Redesigning a minibinder against a Corynebacterium DUF3558 protein

The target, a DUF3558 domain-containing protein from Corynebacterium, or possibly one domain of it: MVIGPFDPEEVKHNLFDPCTEISDAEFAAAGLVKSEVQPEPRVLSDRFIVTCAIEGEDPYTETLLVTNAAPKSVILSTSQQFNSHSAQVPEIFAFGPPNGGTEMCDVAIETKRGTFSASVFTYRASGDVTDLCAKAADTLGKLYLVG

The starting minibinder, 71 residues long: MIDKEWVEDLKEFYEEVEKELKKQMEKFEKLKKKPPEEEDEIAEKALIKQLKRIKQLGIILPFLKMMLKYL

Structure prediction before any mutation:
Amino acid sequence: MVIGPFDPEEVKHNLFDPCTEISDAEFAAAGLVKSEVQPEPRVLSDRFIVTCAIEGEDPYTETLLVTNAAPKSVILSTSQQFNSHSAQVPEIFAFGPPNGGTEMCDVAIETKRGTFSASVFTYRASGDVTDLCAKAADTLGKLYLVG
Amino acid sequence: MIDKEWVEDLKEFYEEVEKELKKQMEKFEKLKKKPPEEEDEIAEKALIKQLKRIKQLGIILPFLKMMLKYL
């Protein structure tokens, strides 16, 4: 998960896998725990998307680490951009569904091996996008602080 | 230019994930229909597990849709 320019050739066959390439020690140091419940299969295709579900402290939210094959320009052309900031990772960008909605925020960075994001989703009837984006940015910041 | 084979593979993968979501929702509905008198910790954990899988796919599908819409 090295921050750097997105490389379309590298991405096609070498997406960063957060579940196997982030060690248990690194997760623990970041205060994160891998979920026992993962998408099935967790690697839905190694050419398009790789995921790692994270246990939440809050039973009403889900956090999913995602590496996907789309660069920032593609993501932002098809989504709503939100404001988010991290002193630890100033390169982040935040986005969500193009039709509005307050139940999900994604905070991401580009890497050579794909766009790496924390996706935070709430089960609550009304979500606070600012809070969800803050949780997502905090998750990424914790991961880069330990690395 | 755009790799047409890569795009076709992505379309097939998106459809496969949609099918998987539908399958997981059907499993969830079956689990919900279990008799209330069958108070089983295993059954309740299975229901929660199934809900989590549905939500995870609900996060994944938008990423695939974004790639398909642009390409």

The site spans target strands carrying Ile49, Phe95 and Phe121, a loop carrying Arg42, Arg47 and Phe48, and a helix around Val74. Two binder helices lie against it. All structures here are computer models, and the outcomes are predicted from them rather than measured. Each step edits the parent sequence, meaning the best design so far, and is judged against it.

What happens with V17R and M67Y? Binder Val17, in the first helix, grazes target Leu44, while Met67, in the second, rests on target Phe48, Ala69 and Ala70. The pair is predicted to be harmful. No reliable pose emerges, so contacts cannot tell us why.

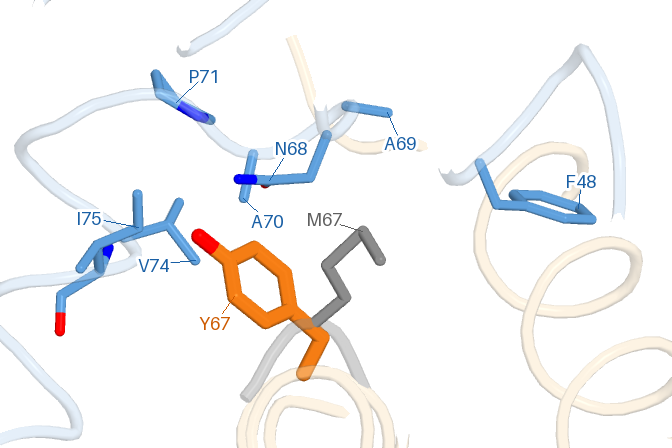
M67Y overlaid on the parent's pose, with the old side chain gray, the new one orange, and target residues including Phe48, Ala69 and Ala70 blue. Throughout, dashed lines are the polar contacts of just the one model drawn; the text goes by what most predictions agree on, which may be fewer bonds.

What about W6Y and D9E, early in the first helix? Trp6 lies against target Phe48 and Ala69, and Asp9 touches target Phe48 and forms a salt bridge with Arg47. Predicted binding is much stronger, and this becomes the parent sequence. Tyr6 meets target Lys12, Arg47 and Phe48 and hydrogen-bonds to the Arg47 backbone, while Glu9 keeps the salt bridge. Farther along, binder Glu20 gains a salt bridge to target Arg42. Tyrosine's hydroxyl and glutamate's longer reach may suit this loop, though we cannot divide the credit.

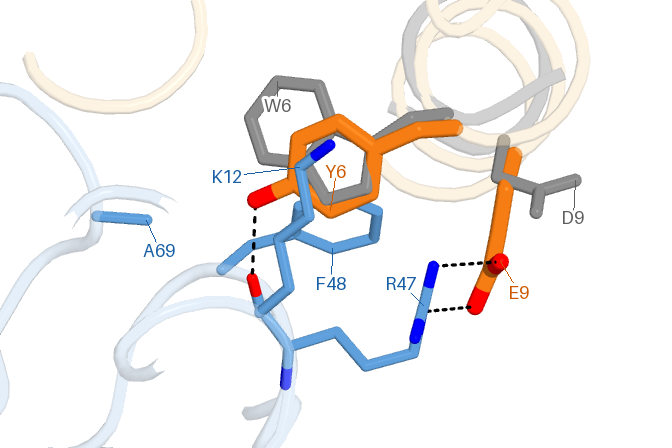
W6Y and D9E beside target Lys12, Arg47, Phe48 and Ala69.

How do two arginines, M1R and M67R, fare? The binder's terminal Met1 brushes target Lys12, and its Met67 sits against target Phe48, Ala69 and Ala70. The calculation strongly disfavors them. Arg1 only skims target Ser77, while Arg67 reaches target Phe95 and Met104 and pairs with Asp106. The binder shifts, losing its hydrogen bond and salt bridge to target Arg47, so the new charge pair may come at the expense of the loop contacts.

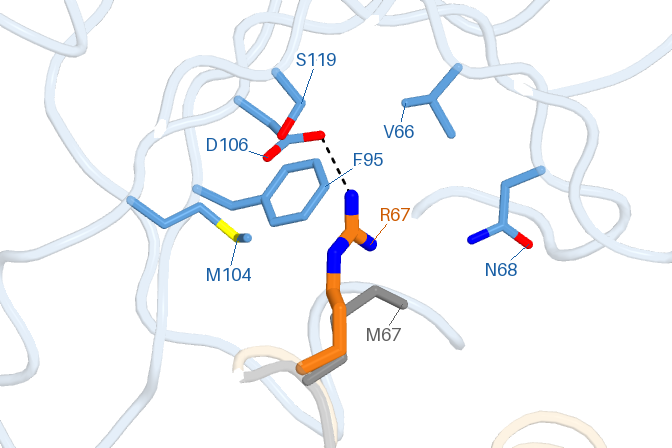
M67R near target Phe95, Met104 and Asp106, with the parent overlaid on the variant's pose.

What do P62F and M66Q do in the second helix? Pro62 has no consistent partner, and Met66 touches target Ile75. Together they are predicted to be harmless but no improvement, and neither is kept. Phe62 covers target Phe95, Gly96, Pro97 and Met104, while Gln66 trades Ile75 for target Thr78 and a hydrogen bond to Ser79. A gain and a loss may cancel, or both edits may matter little.

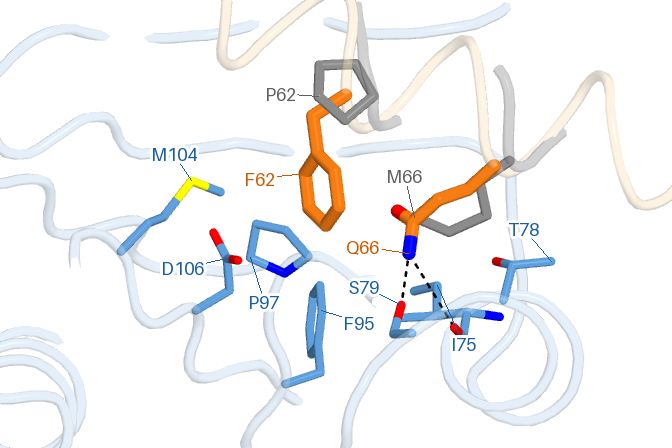
P62F and M66Q among target Ile75, Thr78, Ser79, Phe95 and Pro97.

Where does a lysine in each helix, F13K and R53K, take us? Phe13 nestles among target Val43, Leu44, Ser45, Phe48 and Ile49, and Arg53 touches target Val37 and pairs with Glu40. The modelled interaction gets much weaker. Lys13 hardly reaches target Phe48, and Lys53 merely grazes target Val37. Both hydrophobic packing and a salt bridge disappear, and either loss could be responsible.

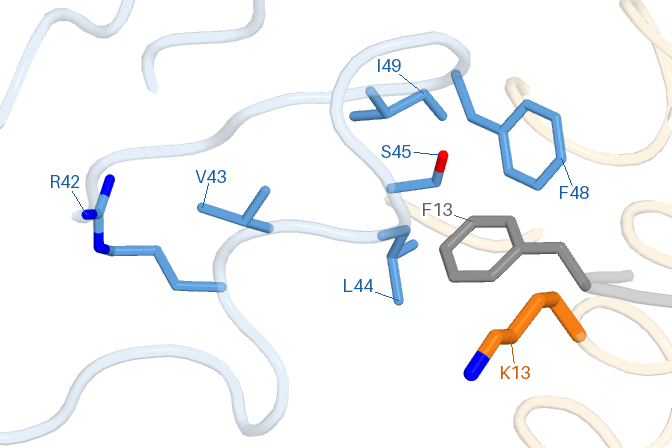
F13K beside target Val43, Leu44, Phe48 and Ile49.

And if the second helix receives K49W and R53N? Both original residues lean on target Val37, with Arg53 also bridging to target Glu40. This is expected to hurt badly, and the binder cannot be placed with confidence. Neutral asparagine cannot form that salt bridge, which may contribute, but the bulky tryptophan could matter too.

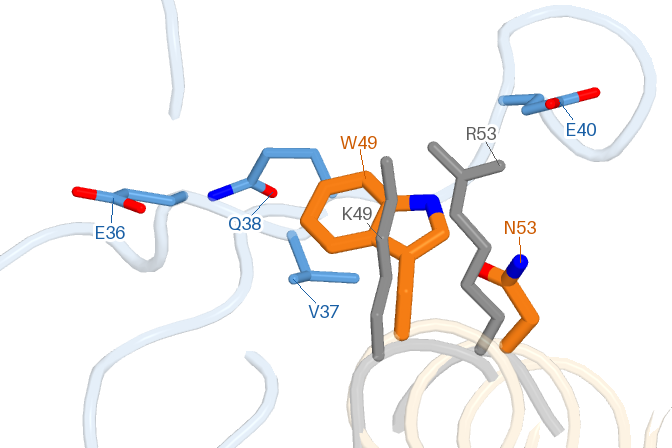
K49W and R53N overlaid on the parent's pose, near target Val37, Gln38 and Glu40.

What would you expect from F13Q and Y70V? Phe13 lies along the target loop around Leu44 and Phe48, while Tyr70, near the binder's end, contacts target Val74 and Thr78 and hydrogen-bonds to Ser77. Predicted binding is far weaker. Gln13 hydrogen-bonds to the backbone of target Val43 and Ser45, and Val70 retains only target Val74. The new bonds apparently cannot repay what the two aromatic residues provide.

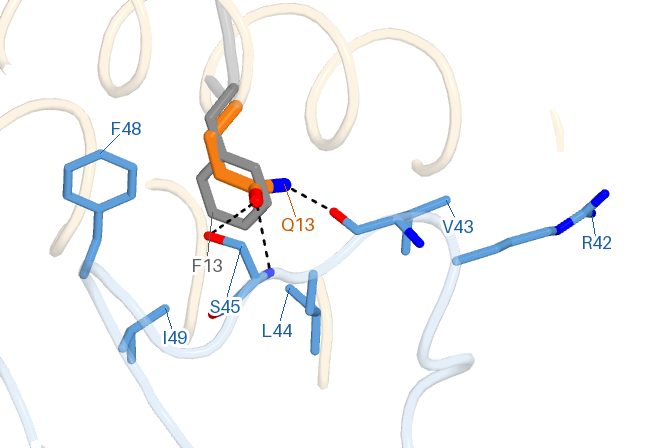
F13Q with target Val43, Leu44, Ser45 and Phe48.

How does the target respond to F63I and L64F? In the second helix, Phe63 sits on target Ile49, Val66, Asn68 and Phe95, and binder Leu64 also touches that isoleucine. The pair is heavily disfavored by the calculation. There is no dependable pose to inspect, but since both positions stay hydrophobic, side-chain shape probably matters here.

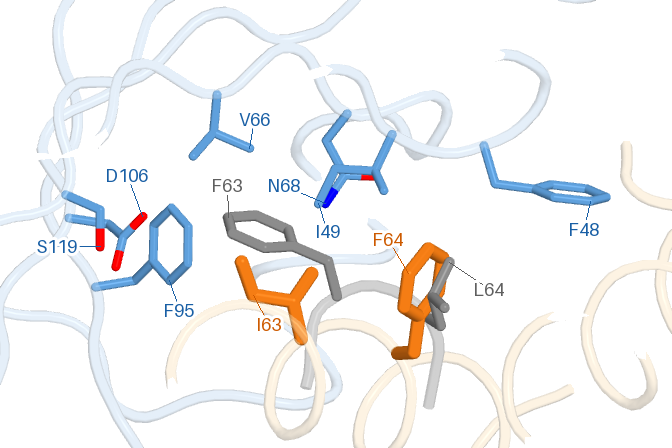
F63I and L64F near target Ile49, Val66, Asn68 and Phe95.

What follows from Y6Q and F63H? Tyr6 contacts target Lys12, Arg47 and Phe48, and Phe63 covers the target strands around Ile49 and Val66. Predicted binding is about the same, so the parent sequence stays. Gln6 only brushes target Phe48, whereas His63 keeps much of the ring packing and adds hydrogen bonds to target Asp106 and Ser119. A polar ring seems to suit this partly polar patch, and may offset a loss at binder position 6.

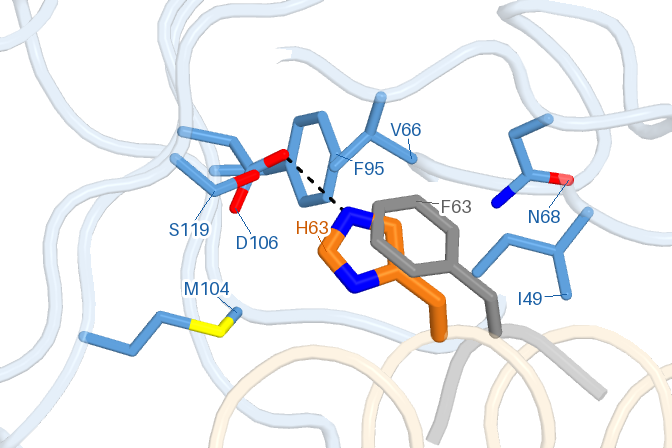
F63H among target Ile49, Val66, Phe95, Asp106 and Ser119.

Which way do E9D and E20I move things? In the first helix, Glu9 pairs with target Arg47 and touches Phe48, while Glu20 pairs with target Arg42, touches Val43 and lies near the like-charged Glu40. The modelled interaction gets weaker. Asp9 keeps its salt bridge but leaves target Phe48, and Ile20 finds no lasting contact. Losing the bridge to target Arg42 may outweigh any relief from repulsion, though the shorter aspartate could share the blame.

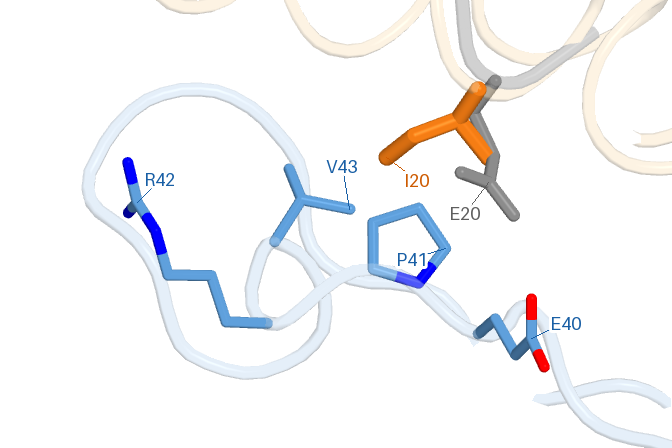
E20I beside target Glu40, Arg42 and Val43.

What of I59V and I60D, in the second helix? Ile59 rests on target Leu64, Met104, Ser119 and Phe121, and Ile60 on target Pro39, Ile49 and Thr51. These edits are predicted to be very harmful. The pose is uncertain, but burying a charge among mostly nonpolar neighbors is a likely cost, and the smaller valine may leave a gap.

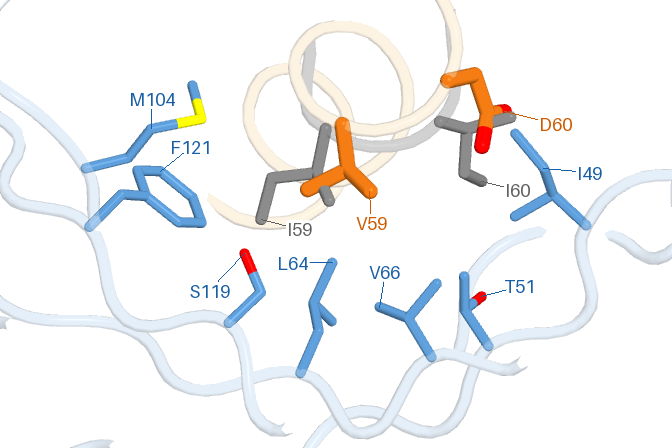
I59V and I60D facing target Ile49, Thr51, Leu64 and Phe121.

How about two leucines in the first helix, E9L and F13L? Glu9 supplies the salt bridge to target Arg47, and Phe13 spreads across the target loop to Ile49. Predicted binding is much weaker, with no trustworthy placement of the binder. Leucine offers neither a charge nor a broad, flat ring, and either absence might account for this.

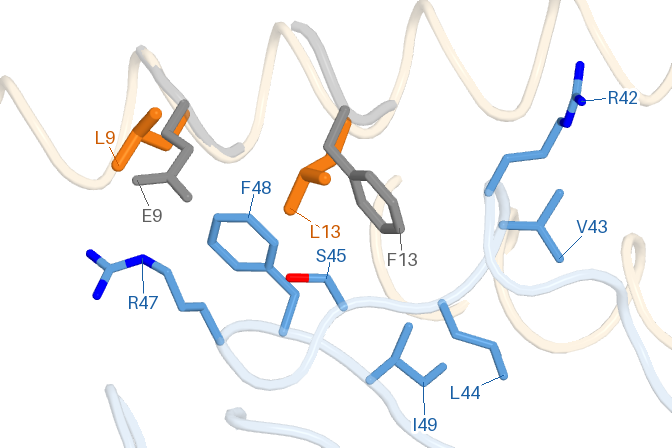
E9L and F13L overlaid on the parent's pose, near target Leu44, Arg47 and Phe48.

What is your guess for L10E and F13V? Both of these first-helix residues touch target Phe48, and Phe13 also meets target Val43, Leu44, Ser45 and Ile49. The combination is expected to hurt greatly. The model settles on no clear arrangement, but a charge and a shortened side chain plausibly spoil the hydrophobic cover over target Phe48.

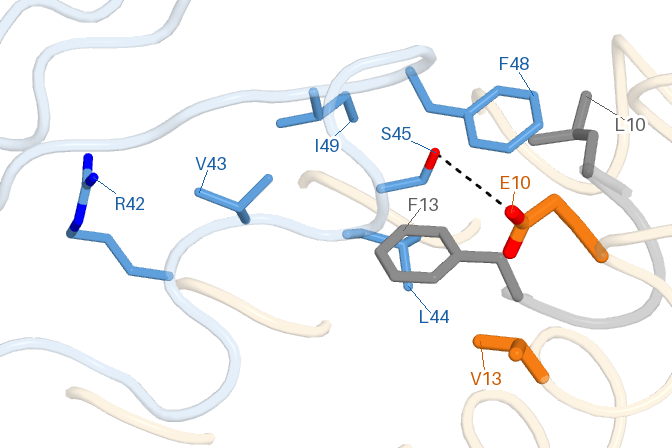
L10E and F13V with target Leu44, Phe48 and Ile49.

What comes of L64M and K69L, late in the second helix? Binder Leu64 touches target Ile49, and Lys69 lies against target Thr78. The calculation disfavors this variant by a wide margin. It yields no convincing pose, and the modest original contacts do not explain so large an effect.

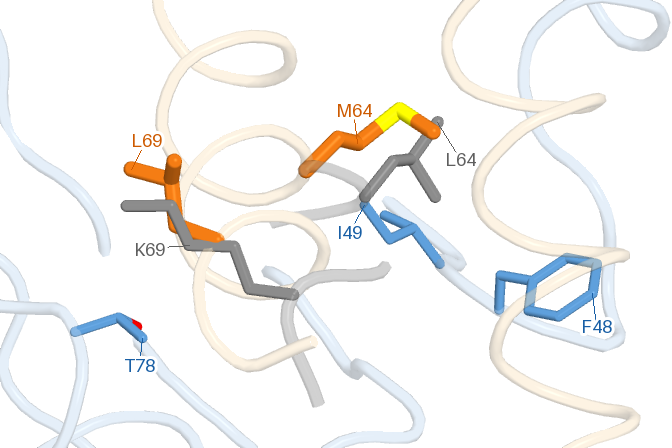
L64M and K69L near target Phe48, Ile49 and Thr78.

How do I48Y and P62F work out together? Neither Ile48 nor Pro62, both in the binder's second helix, makes steady contact with the target. The pair is predicted to be helpful, and both edits enter the parent sequence. Tyr48 lightly touches target Pro59, and Phe62 again covers target Phe95, Gly96, Pro97 and Met104. Filling that patch while removing a proline from a helix is a plausible benefit. Yet P62F brings no net gain alongside M66Q, so its companion edit seems to matter.

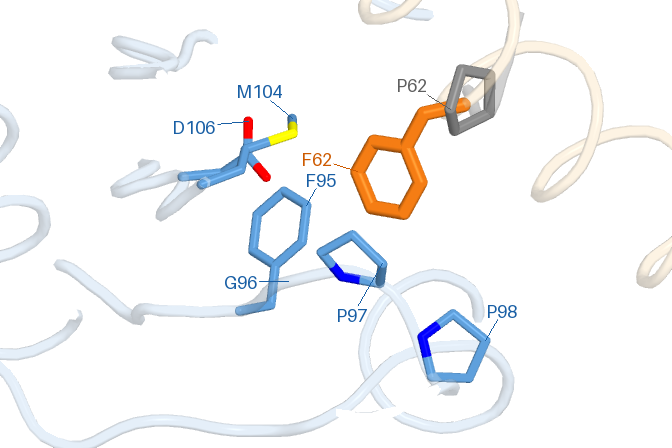
P62F beside target Phe95, Gly96, Pro97 and Met104.

What happens with I2Y and K55T? Ile2, in the binder's opening loop, has no regular partner, and Lys55, in the second helix, lies on target Phe121 and Tyr123. The modelled interaction gets stronger, and both edits are kept. Tyr2 skims target Ala69, Ala70, Pro71 and Val74. Thr55 retains both aromatic neighbors, adds target Glu62 and hydrogen-bonds to Tyr123. Its short, hydroxyl-bearing side chain may fit well here, although neither edit is tested alone.

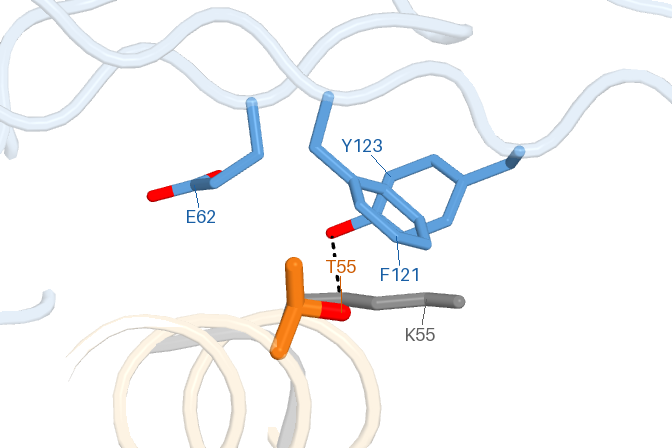
K55T with target Glu62, Phe121 and Tyr123.

The best design overall carries I2Y, W6Y, D9E, I48Y, K55T and P62F. Its interface is modelled with confidence, and its predicted binding is far stronger than that of the starting design.

Its sequence: MYDKEYVEELKEFYEEVEKELKKQMEKFEKLKKKPPEEEDEIAEKALYKQLKRITQLGIILFFLKMMLKYL

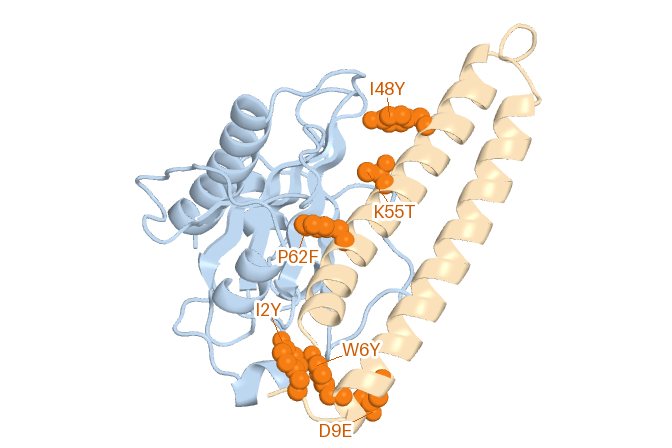
The whole final complex, with the target pale blue, the binder pale orange and side chains that differ from the start as orange spheres.

So what does this target want from a binder? Since the edits come in pairs, each lesson about a single position is an inference. Along the binder's first helix, the predictions favor Leu10 and Phe13 as hydrophobic cover around target Phe48; every variant that replaces Phe13 fares far worse. They also favor Tyr6 bonding to the backbone of target Arg47, and glutamates at binder positions 9 and 20 facing target Arg47 and Arg42.

Along the second helix, the predictions favor nonpolar Ile59, Ile60 and Leu64 against the target's strands, with a ring at binder position 63, where histidine appears tolerable in place of phenylalanine. Around that core, the favored design has Phe62 on target Phe95 and Met104, Thr55 bonded to target Tyr123, and tyrosines at binder positions 2 and 48 near the edges.

The calculations argue against introducing charge at binder positions 10, 13, 60 or 67, exchanging the rings at 13 or 63 for aliphatic side chains, and replacing the binder's Arg53, Leu64 or Met67. In these models, a new hydrogen bond or salt bridge looks most useful when the packing around it survives.